Q: What is the target, and what does the starting design look like?

A: The target is an N-acetyltransferase domain-containing protein, possibly just one domain of it: MTEYKDSLAESFKAGVTTVRNDKFHRYELHVDGELAVISQFLDKPGHIDFIHTETKPQFNGQGLAKVLAHFALDDVVASGKRIIPHCPYIAAYLKKHEGYEQDVDWPAEMPVGEPDNE

The binder is a nanobody, numbered sequentially along its chain: QVQLQESGGGLVQPGGSLRLSCSASGSLSSMILVGWYRQALGKQRELVANISSGGSAFYIDSVKGRFTISRDNAKNMVYLQMNSLKPEDTAVYFCNAVKLAEDGFGPPKEYWGQGTQVTVSS

The two are predicted to dock like this:
Amino acid sequence: MTEYKDSLAESFKAGVTTVRNDKFHRYELHVDGELAVISQFLDKPGHIDFIHTETKPQFNGQGLAKVLAHFALDDVVASGKRIIPHCPYIAAYLKKHEGYEQDVDWPAEMPVGEPDNE
Amino acid sequence: QVQLQESGGGLVQPGGSLRLSCSASGSLSSMILVGWYRQALGKQRELVANISSGGSAFYIDSVKGRFTISRDNAKNMVYLQMNSLKPEDTAVYFCNAVKLAEDGFGPPKEYWGQGTQVTVSS
Repeated sequence: MTEYKDSLAESFKAGVTTVRNDKFHRYELHVDGELAVISQFLDKPGHIDFIHTETKPQFNGQGLAKVLAHFALDDVVASGKRIIPHCPYIAAYLKKHEGYEQDVDWPAEMPVGEPDNE
Repeated sequence: QVQLQESGGGLVQPGGSLRLSCSASGSLSSMILVGWYRQALGKQRELVANISSGGSAFYIDSVKGRFTISRDNAKNMVYLQMNSLKPEDTAVYFCNAVKLAEDGFGPPKEYWGQGTQVTVSS
């Protein structure tokens, strides 16, 4: 959290916050108090299974889902749980960003066009 | 409201096979994720395998290569083919399905079956 917070300070504007909502089973990003991005998960023994990430249309194109993914993945790792990326956005994020390799349990994917996926 | 009902459990010798079935009372095609969990006596319920609507399938290491999950959305069925069964696979097996809220921003809904017993006697 501390490392994440400091590295993103310049990309944040006043009013952008990230939070884990266990009641709704999701990570949330808010812009000026308005819910803008969610990453939904299932919390199981040993695993957090990311199932869906969505940005409200009026917030598209601002890189907000990337901010939330970074927060969410760091939080899961800090909790000592492993990540199952069924969510396409989280899966794509993990393929582009190093540092989570030993914390991810990859589902089997169809090797359509890009066979280097494990 | 979706109801899930498992079948196909039973007693089997080590090395044998069983096929578990899970019938969904609602449309399975609307489920973002379906799966199988198991709970051995005195242990926590653990994920065994799950499969997303996009066909992404996860298996825990202890069953990989022996178990195969599949979904047949047309029949509203989820299956778990269990081969090369071991005494360690003895547990109650539960079907699980997850549906997203219609607007995408509500909480996900999770549904469970009652469970079916699998016993692998050595």

Every structure and binding effect described here is computed, and none is measured.

Q: How does the nanobody sit?

A: Its CDR3 lies across the target's strands, with L100 against target H52 and F105 against target L35, I38, E54 and K56. Binder E110 forms a salt bridge with target K44. Binder L33, N50, S52 and S56 gather around target H86, while CDR2 also meets the target's loop at D105 to A108. This is the initial working design.

Q: What does L to N at position 100, in CDR3, do?

A: It is predicted to be strongly deleterious. The leucine packs against target H52, whereas asparagine yields no reliable pose. A small polar amide probably cannot replace that nonpolar surface.

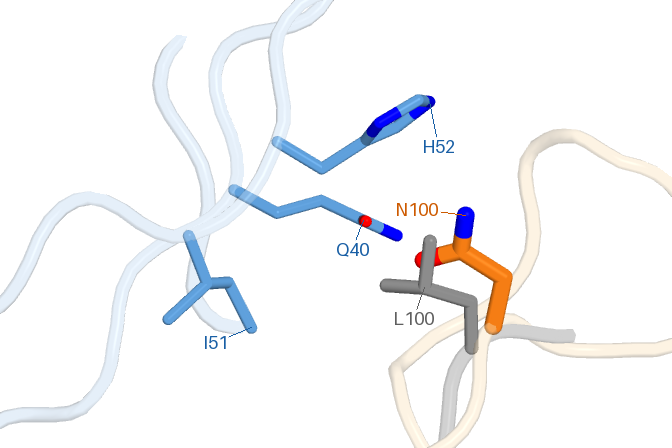
L to N at position 100 near target Q40, I51 and H52, with the old side chain gray, the new one orange and target residues blue. The close-ups each come from a single predicted structure, whose polar contacts are dashed; the text follows the consensus of the predictions, so the two can differ.

Q: And L to I at position 100?

A: That is predicted to be neutral, so leucine stays. Isoleucine also rests on target H52, and binder F58 picks up target H47. Nonpolar bulk seems to matter more here than the branching pattern.

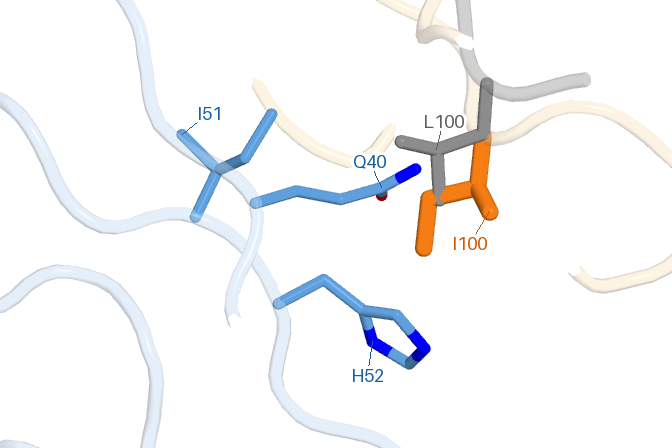
L to I at position 100, with target Q40, I51 and H52.

Q: What about G to W at position 104, also in CDR3?

A: Predicted binding is stronger, and this candidate becomes the working design. Glycine only grazes the target. Tryptophan spreads over target L35, A36, V37, I38, E54 and K56, hydrogen bonds to E54, and reaches R26 through its backbone. Binder F105 gives up R26, L35 and K56, so the broad indole ring appears to take over that patch and cover more of it.

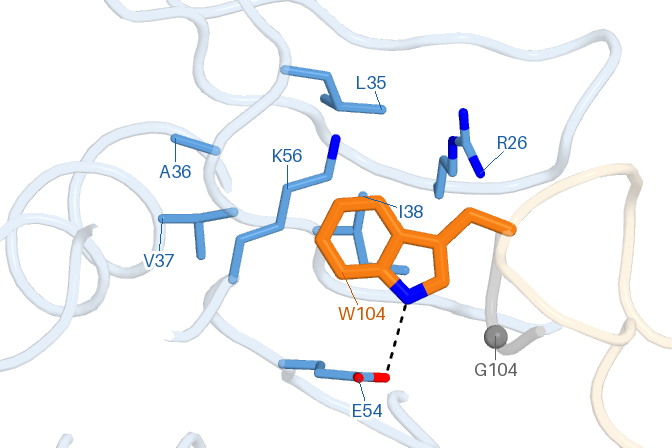
G to W at position 104, the old binder laid onto the new pose, with target R26, L35 to I38, E54 and K56.

Q: How does W to L at position 104 compare?

A: It scores below the working design, so tryptophan stays. Leucine keeps only packing against target E54, and binder F105 picks up target R26, I38 and E54. Leucine probably lacks the breadth to span these strands, and its side chain cannot hydrogen bond.

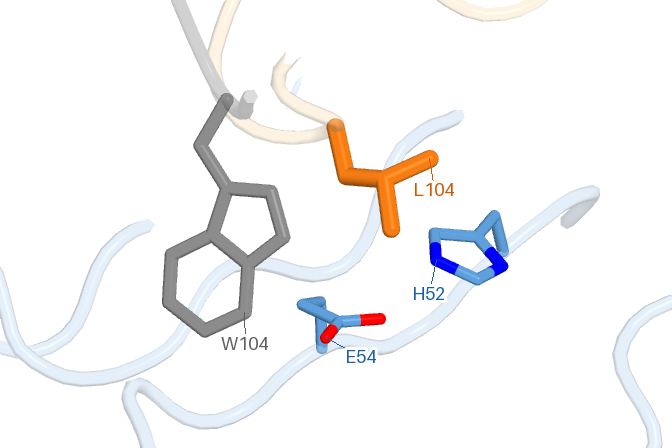
W to L at position 104, the old binder laid onto the new pose, with target H52 and E54.

Q: In CDR2, what comes of F to Q at position 58?

A: The edit is predicted to be very damaging. Glutamine retains phenylalanine's contacts with target I84, D105 and P107 but loses H47, and binder S56 stops hydrogen bonding to target H86. A polar amide may be poorly suited to the nonpolar isoleucine and proline.

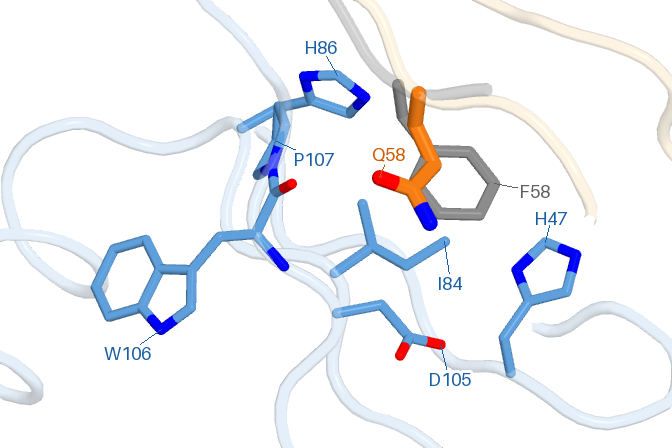
F to Q at position 58, with target H47, I84, H86 and D105 to P107.

Q: What happens with N to G at position 50, in CDR2?

A: Predicted binding is much weaker. Asparagine hydrogen bonds to target D49 and H86 and packs on the latter. Glycine has no side chain to do either, which may be why no dependable pose emerges.

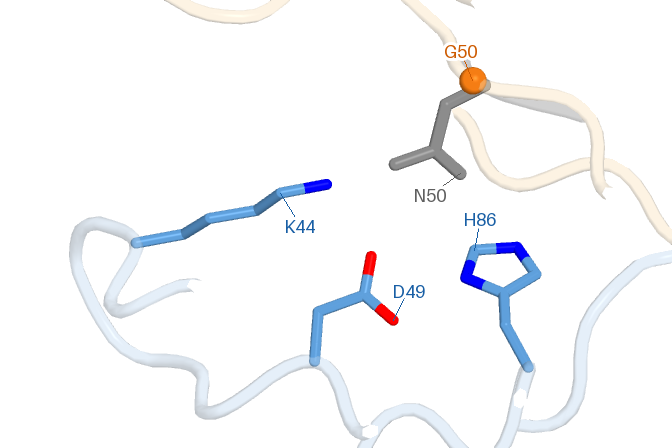
N to G at position 50, with target K44, D49 and H86.

Q: And F to V at position 58?

A: This is predicted to be beneficial, and it joins W104 in the working design. Valine keeps target I84 and P107 while releasing D105 and H47, and the binder's framework L47 now meets that histidine. A compact nonpolar group seems to fit well. The bonds from binder S56 to target H86 disappear, as does the one from binder W104 to target E54. Losing the S56 bonds is therefore unlikely to explain glutamine's result by itself.

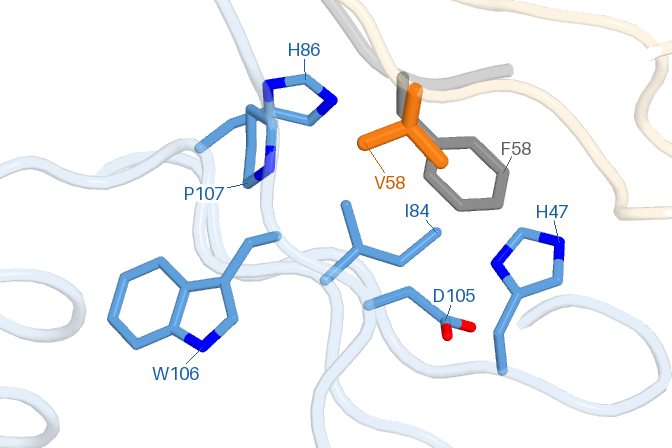
F to V at position 58, with target H47, I84, H86 and D105 to P107.

Q: What does L to D at position 33, in CDR1, do?

A: The candidate scores far below the working design. Leucine packs against target H86, while aspartate touches and hydrogen bonds to target H25 in a different pose. A charge probably fits badly in the leucine's place, close to the target's acidic D49.

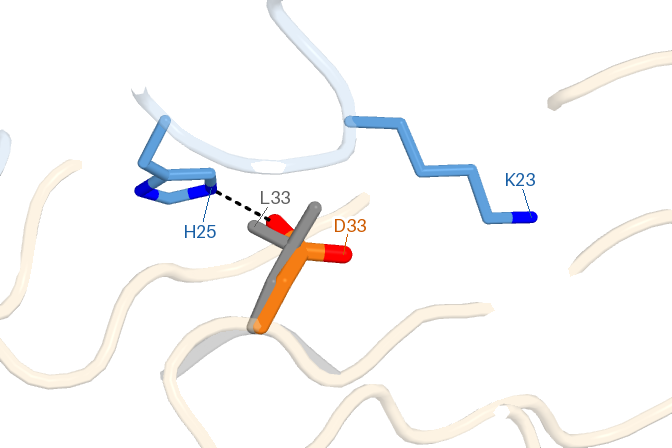
L to D at position 33, the old binder laid onto the new pose, with target K23 and H25.

Q: What about P to T at position 107 of the binder's CDR3?

A: It is predicted to be tolerated, with no clear gain, so proline stays. Threonine rests against target F24 as proline does, and binder W104 regains its hydrogen bond to target E54. The proline ring itself seems dispensable.

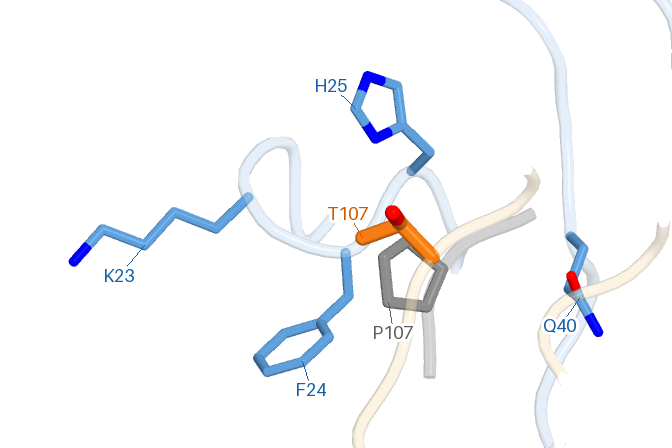
P to T at binder position 107, with target K23, F24, H25 and Q40.

Q: How does N to V at position 50 fare?

A: It is predicted to be highly deleterious, and no trustworthy pose is found. Valine is near asparagine in size but cannot hydrogen bond to target D49 or H86. Together with glycine, this suggests that the site needs the polar group.

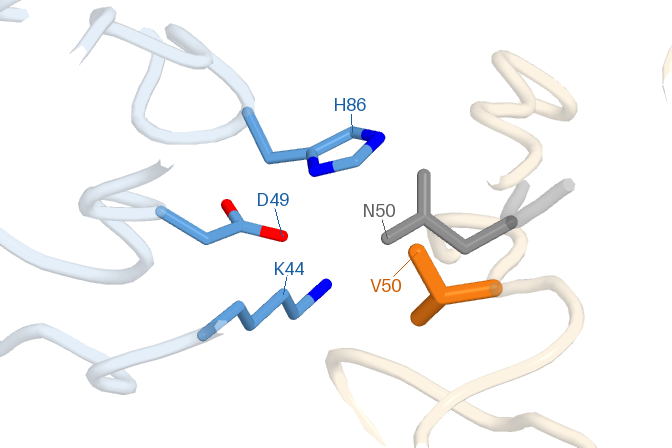
N to V at position 50, with target K44, D49 and H86.

Q: What about L to I at position 33 together with P to G at position 108, in CDR3?

A: The pair is predicted to be severely damaging. The pose shifts, with residue 33 moving from target H86 to H25. Proline packs on target H25, Q40 and I51, but glycine merely brushes F24. Binder L100 also loses target I51 and H52. Altered branching or a looser loop could be responsible, and the two edits cannot be separated.

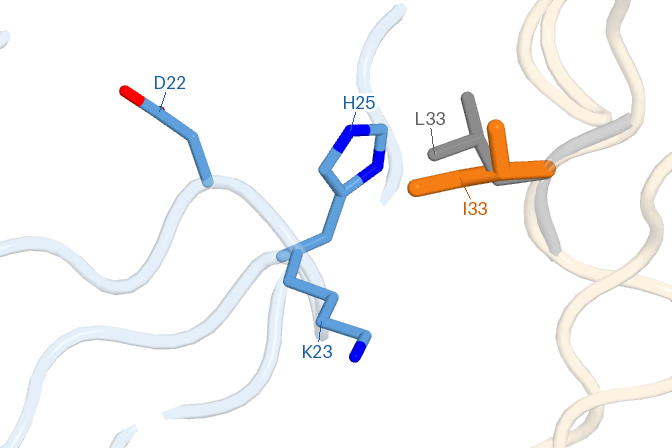
L to I at position 33, the old binder laid onto the new pose, with target D22, K23 and H25.

Q: And L to Q at position 33 alone?

A: Predicted binding is far weaker. In place of leucine's packing on target H86, there is no credible pose. Glutamine is uncharged, so polarity alone may be enough to upset this site.

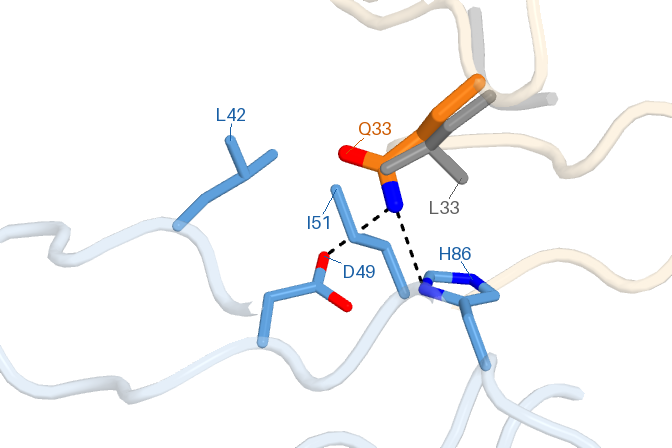
L to Q at position 33, with target L42, D49, I51 and H86.

Q: What does G to L at position 106, in CDR3, bring?

A: It scores about level with the working design and is not kept. The backbone hydrogen bond to target Q40 survives, though binder W104 loses its own to target R26. The leucine side chain finds no packing partner, so the position seems to have room to spare.

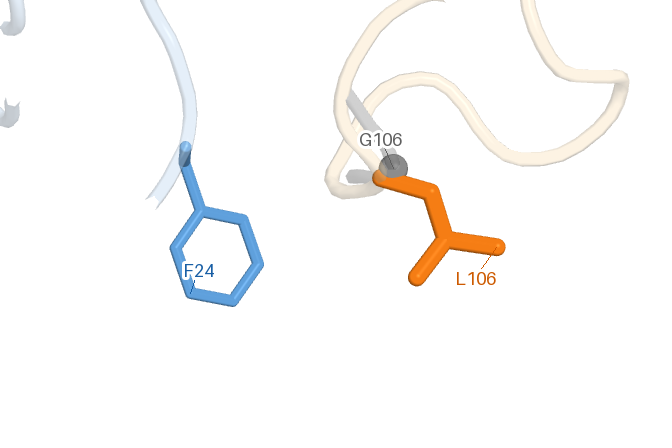
G to L at position 106, with target F24.

Q: How about L to N at position 33?

A: This is predicted to be strongly deleterious, with no reliable pose. Asparagine roughly resembles leucine in shape, which suggests that leucine's nonpolar character matters beside target H86.

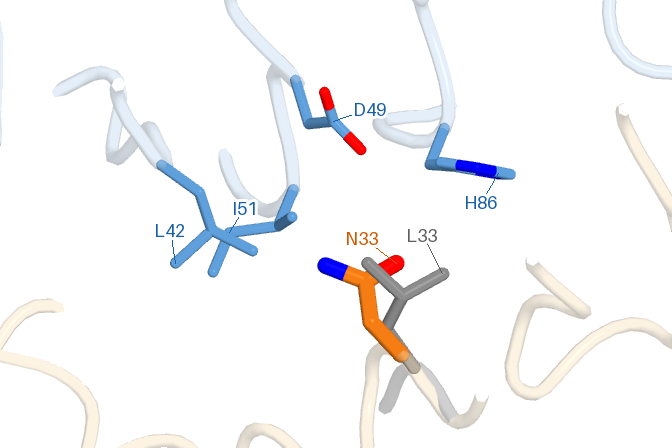
L to N at position 33, the variant laid onto the earlier pose, with target L42, D49, I51 and H86.

Q: What follows from V to T at position 58?

A: Predicted binding is weaker, so valine stays. Threonine keeps target I84 and adds a hydrogen bond to H86, but both it and binder S56 lose target P107. Since the edit swaps a methyl for a hydroxyl, nonpolar packing appears to be worth more here than the new bond.

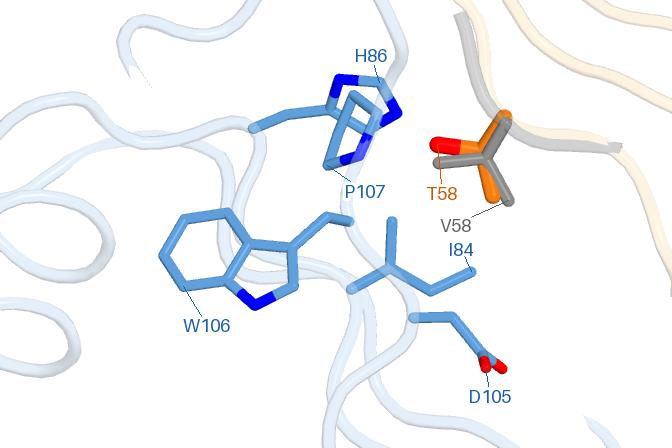
V to T at position 58, with target I84, H86 and D105 to P107.

Q: And P to L at binder position 107?

A: That candidate scores far below the working design. Leucine still packs against target F24, but neighboring binder P108 loses target I51. Because the smaller threonine is tolerated, extra bulk may be displacing the loop, though the contacts do not fully explain so large a drop.

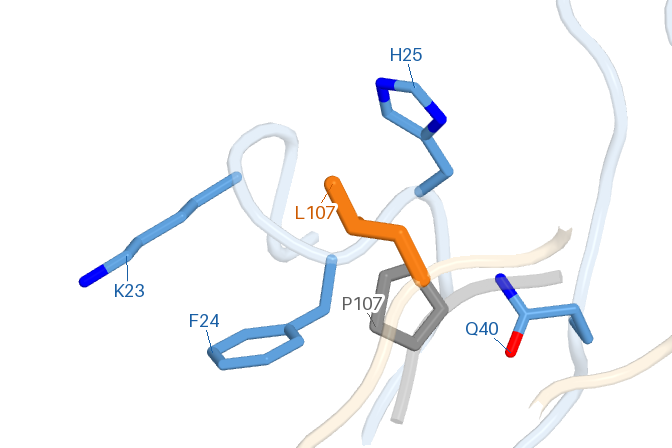
P to L at binder position 107, with target K23, F24, H25 and Q40.

Q: What does S to H at position 56, in CDR2, do?

A: The edit is predicted to be neutral, and serine stays. Histidine extends serine's contact with target P107 to A108 and E109, while binder W104 loses its backbone bond to target R26. Extra contact with this loop brings no evident net gain.

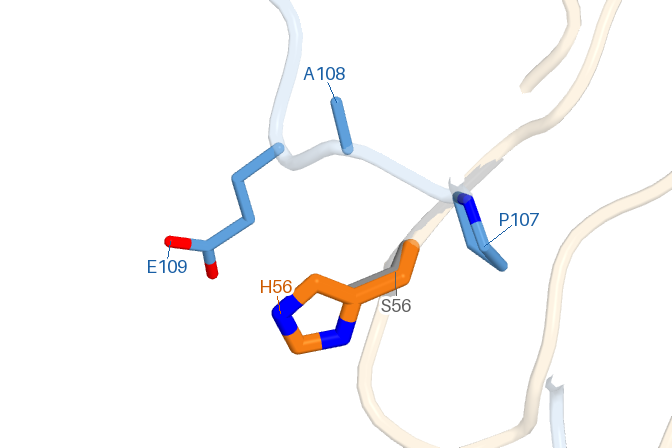
S to H at position 56, with target P107, A108 and E109.

Q: What about I to V at position 32, in CDR1, together with G to E at position 106?

A: Together they are predicted to be advantageous, and both enter the working design. Valine packs on target I51, which isoleucine hardly reaches. Glutamate lies only lightly against target F24 and R26, and the backbone bond to Q40 is gone. Binder W104 again hydrogen bonds to target E54. A snugger fit at 32 or an acid near the arginine might help, but neither edit can be credited alone.

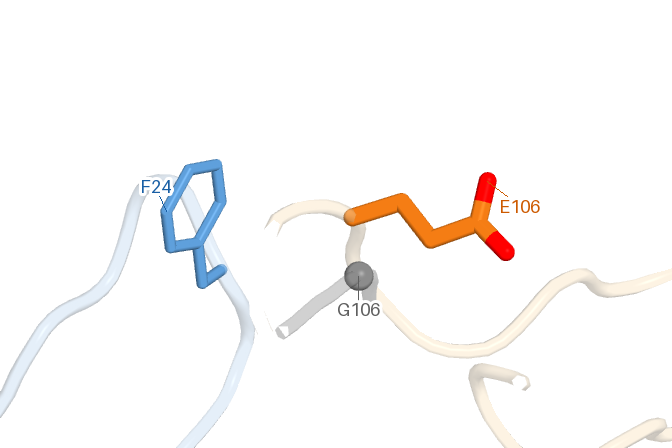
G to E at position 106, with target F24.

Q: And A to W at position 57, in CDR2?

A: It is predicted to be deleterious, so alanine stays. Tryptophan keeps the backbone hydrogen bond with target A108 and adds packing from A108 through P111. However, binder N50 loses its bond to target D49, which may cost more than the added loop contact returns.

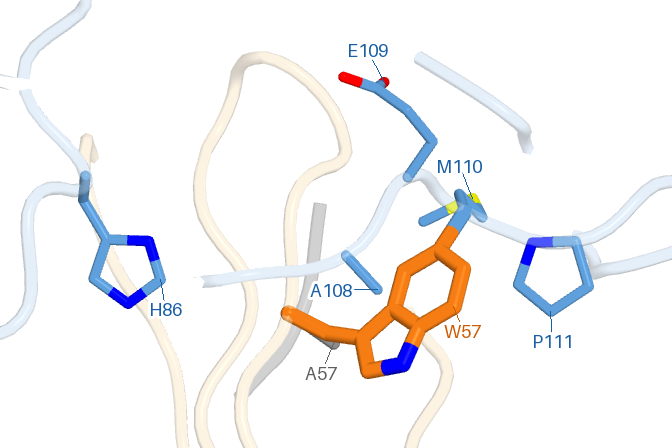
A to W at position 57, with target H86 and A108 to P111.

Q: Which design comes out best overall?

A: The one carrying V32, V58, W104 and E106. It scores far above the starting design, and its interface is predicted with confidence: QVQLQESGGGLVQPGGSLRLSCSASGSLSSMVLVGWYRQALGKQRELVANISSGGSAVYIDSVKGRFTISRDNAKNMVYLQMNSLKPEDTAVYFCNAVKLAEDWFEPPKEYWGQGTQVTVSS

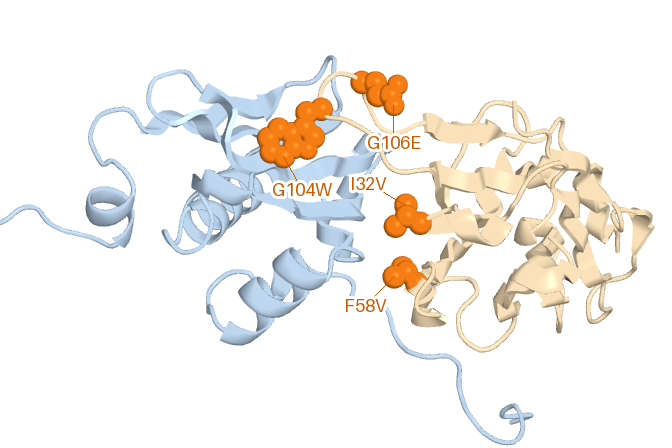
The final complex, target pale blue and binder pale orange, with side chains that differ from the start as orange spheres.

Q: What does this target want from a binder?

A: The predictions favor a broad aromatic at binder position 104, covering target L35 to I38, E54 and K56. They favor nonpolar side chains at three other sites: leucine at 33 against target H86, valine at 58 against target I84 and P107, and leucine or isoleucine at 100 against target H52. Position 50 is best served by asparagine, bonding to target D49 and H86.

V32 and E106 are supported only as a pair. Binder P108 against target H25 and I51 and the salt bridge from binder E110 to target K44 also remain, though their individual worth is untested. Positions 56 and 106 accept larger side chains, and 107 accepts threonine.

The predictions disfavor polar residues at 33, 58 and 100, removing the amide at 50, leucine at 104 or 107, and tryptophan at 57.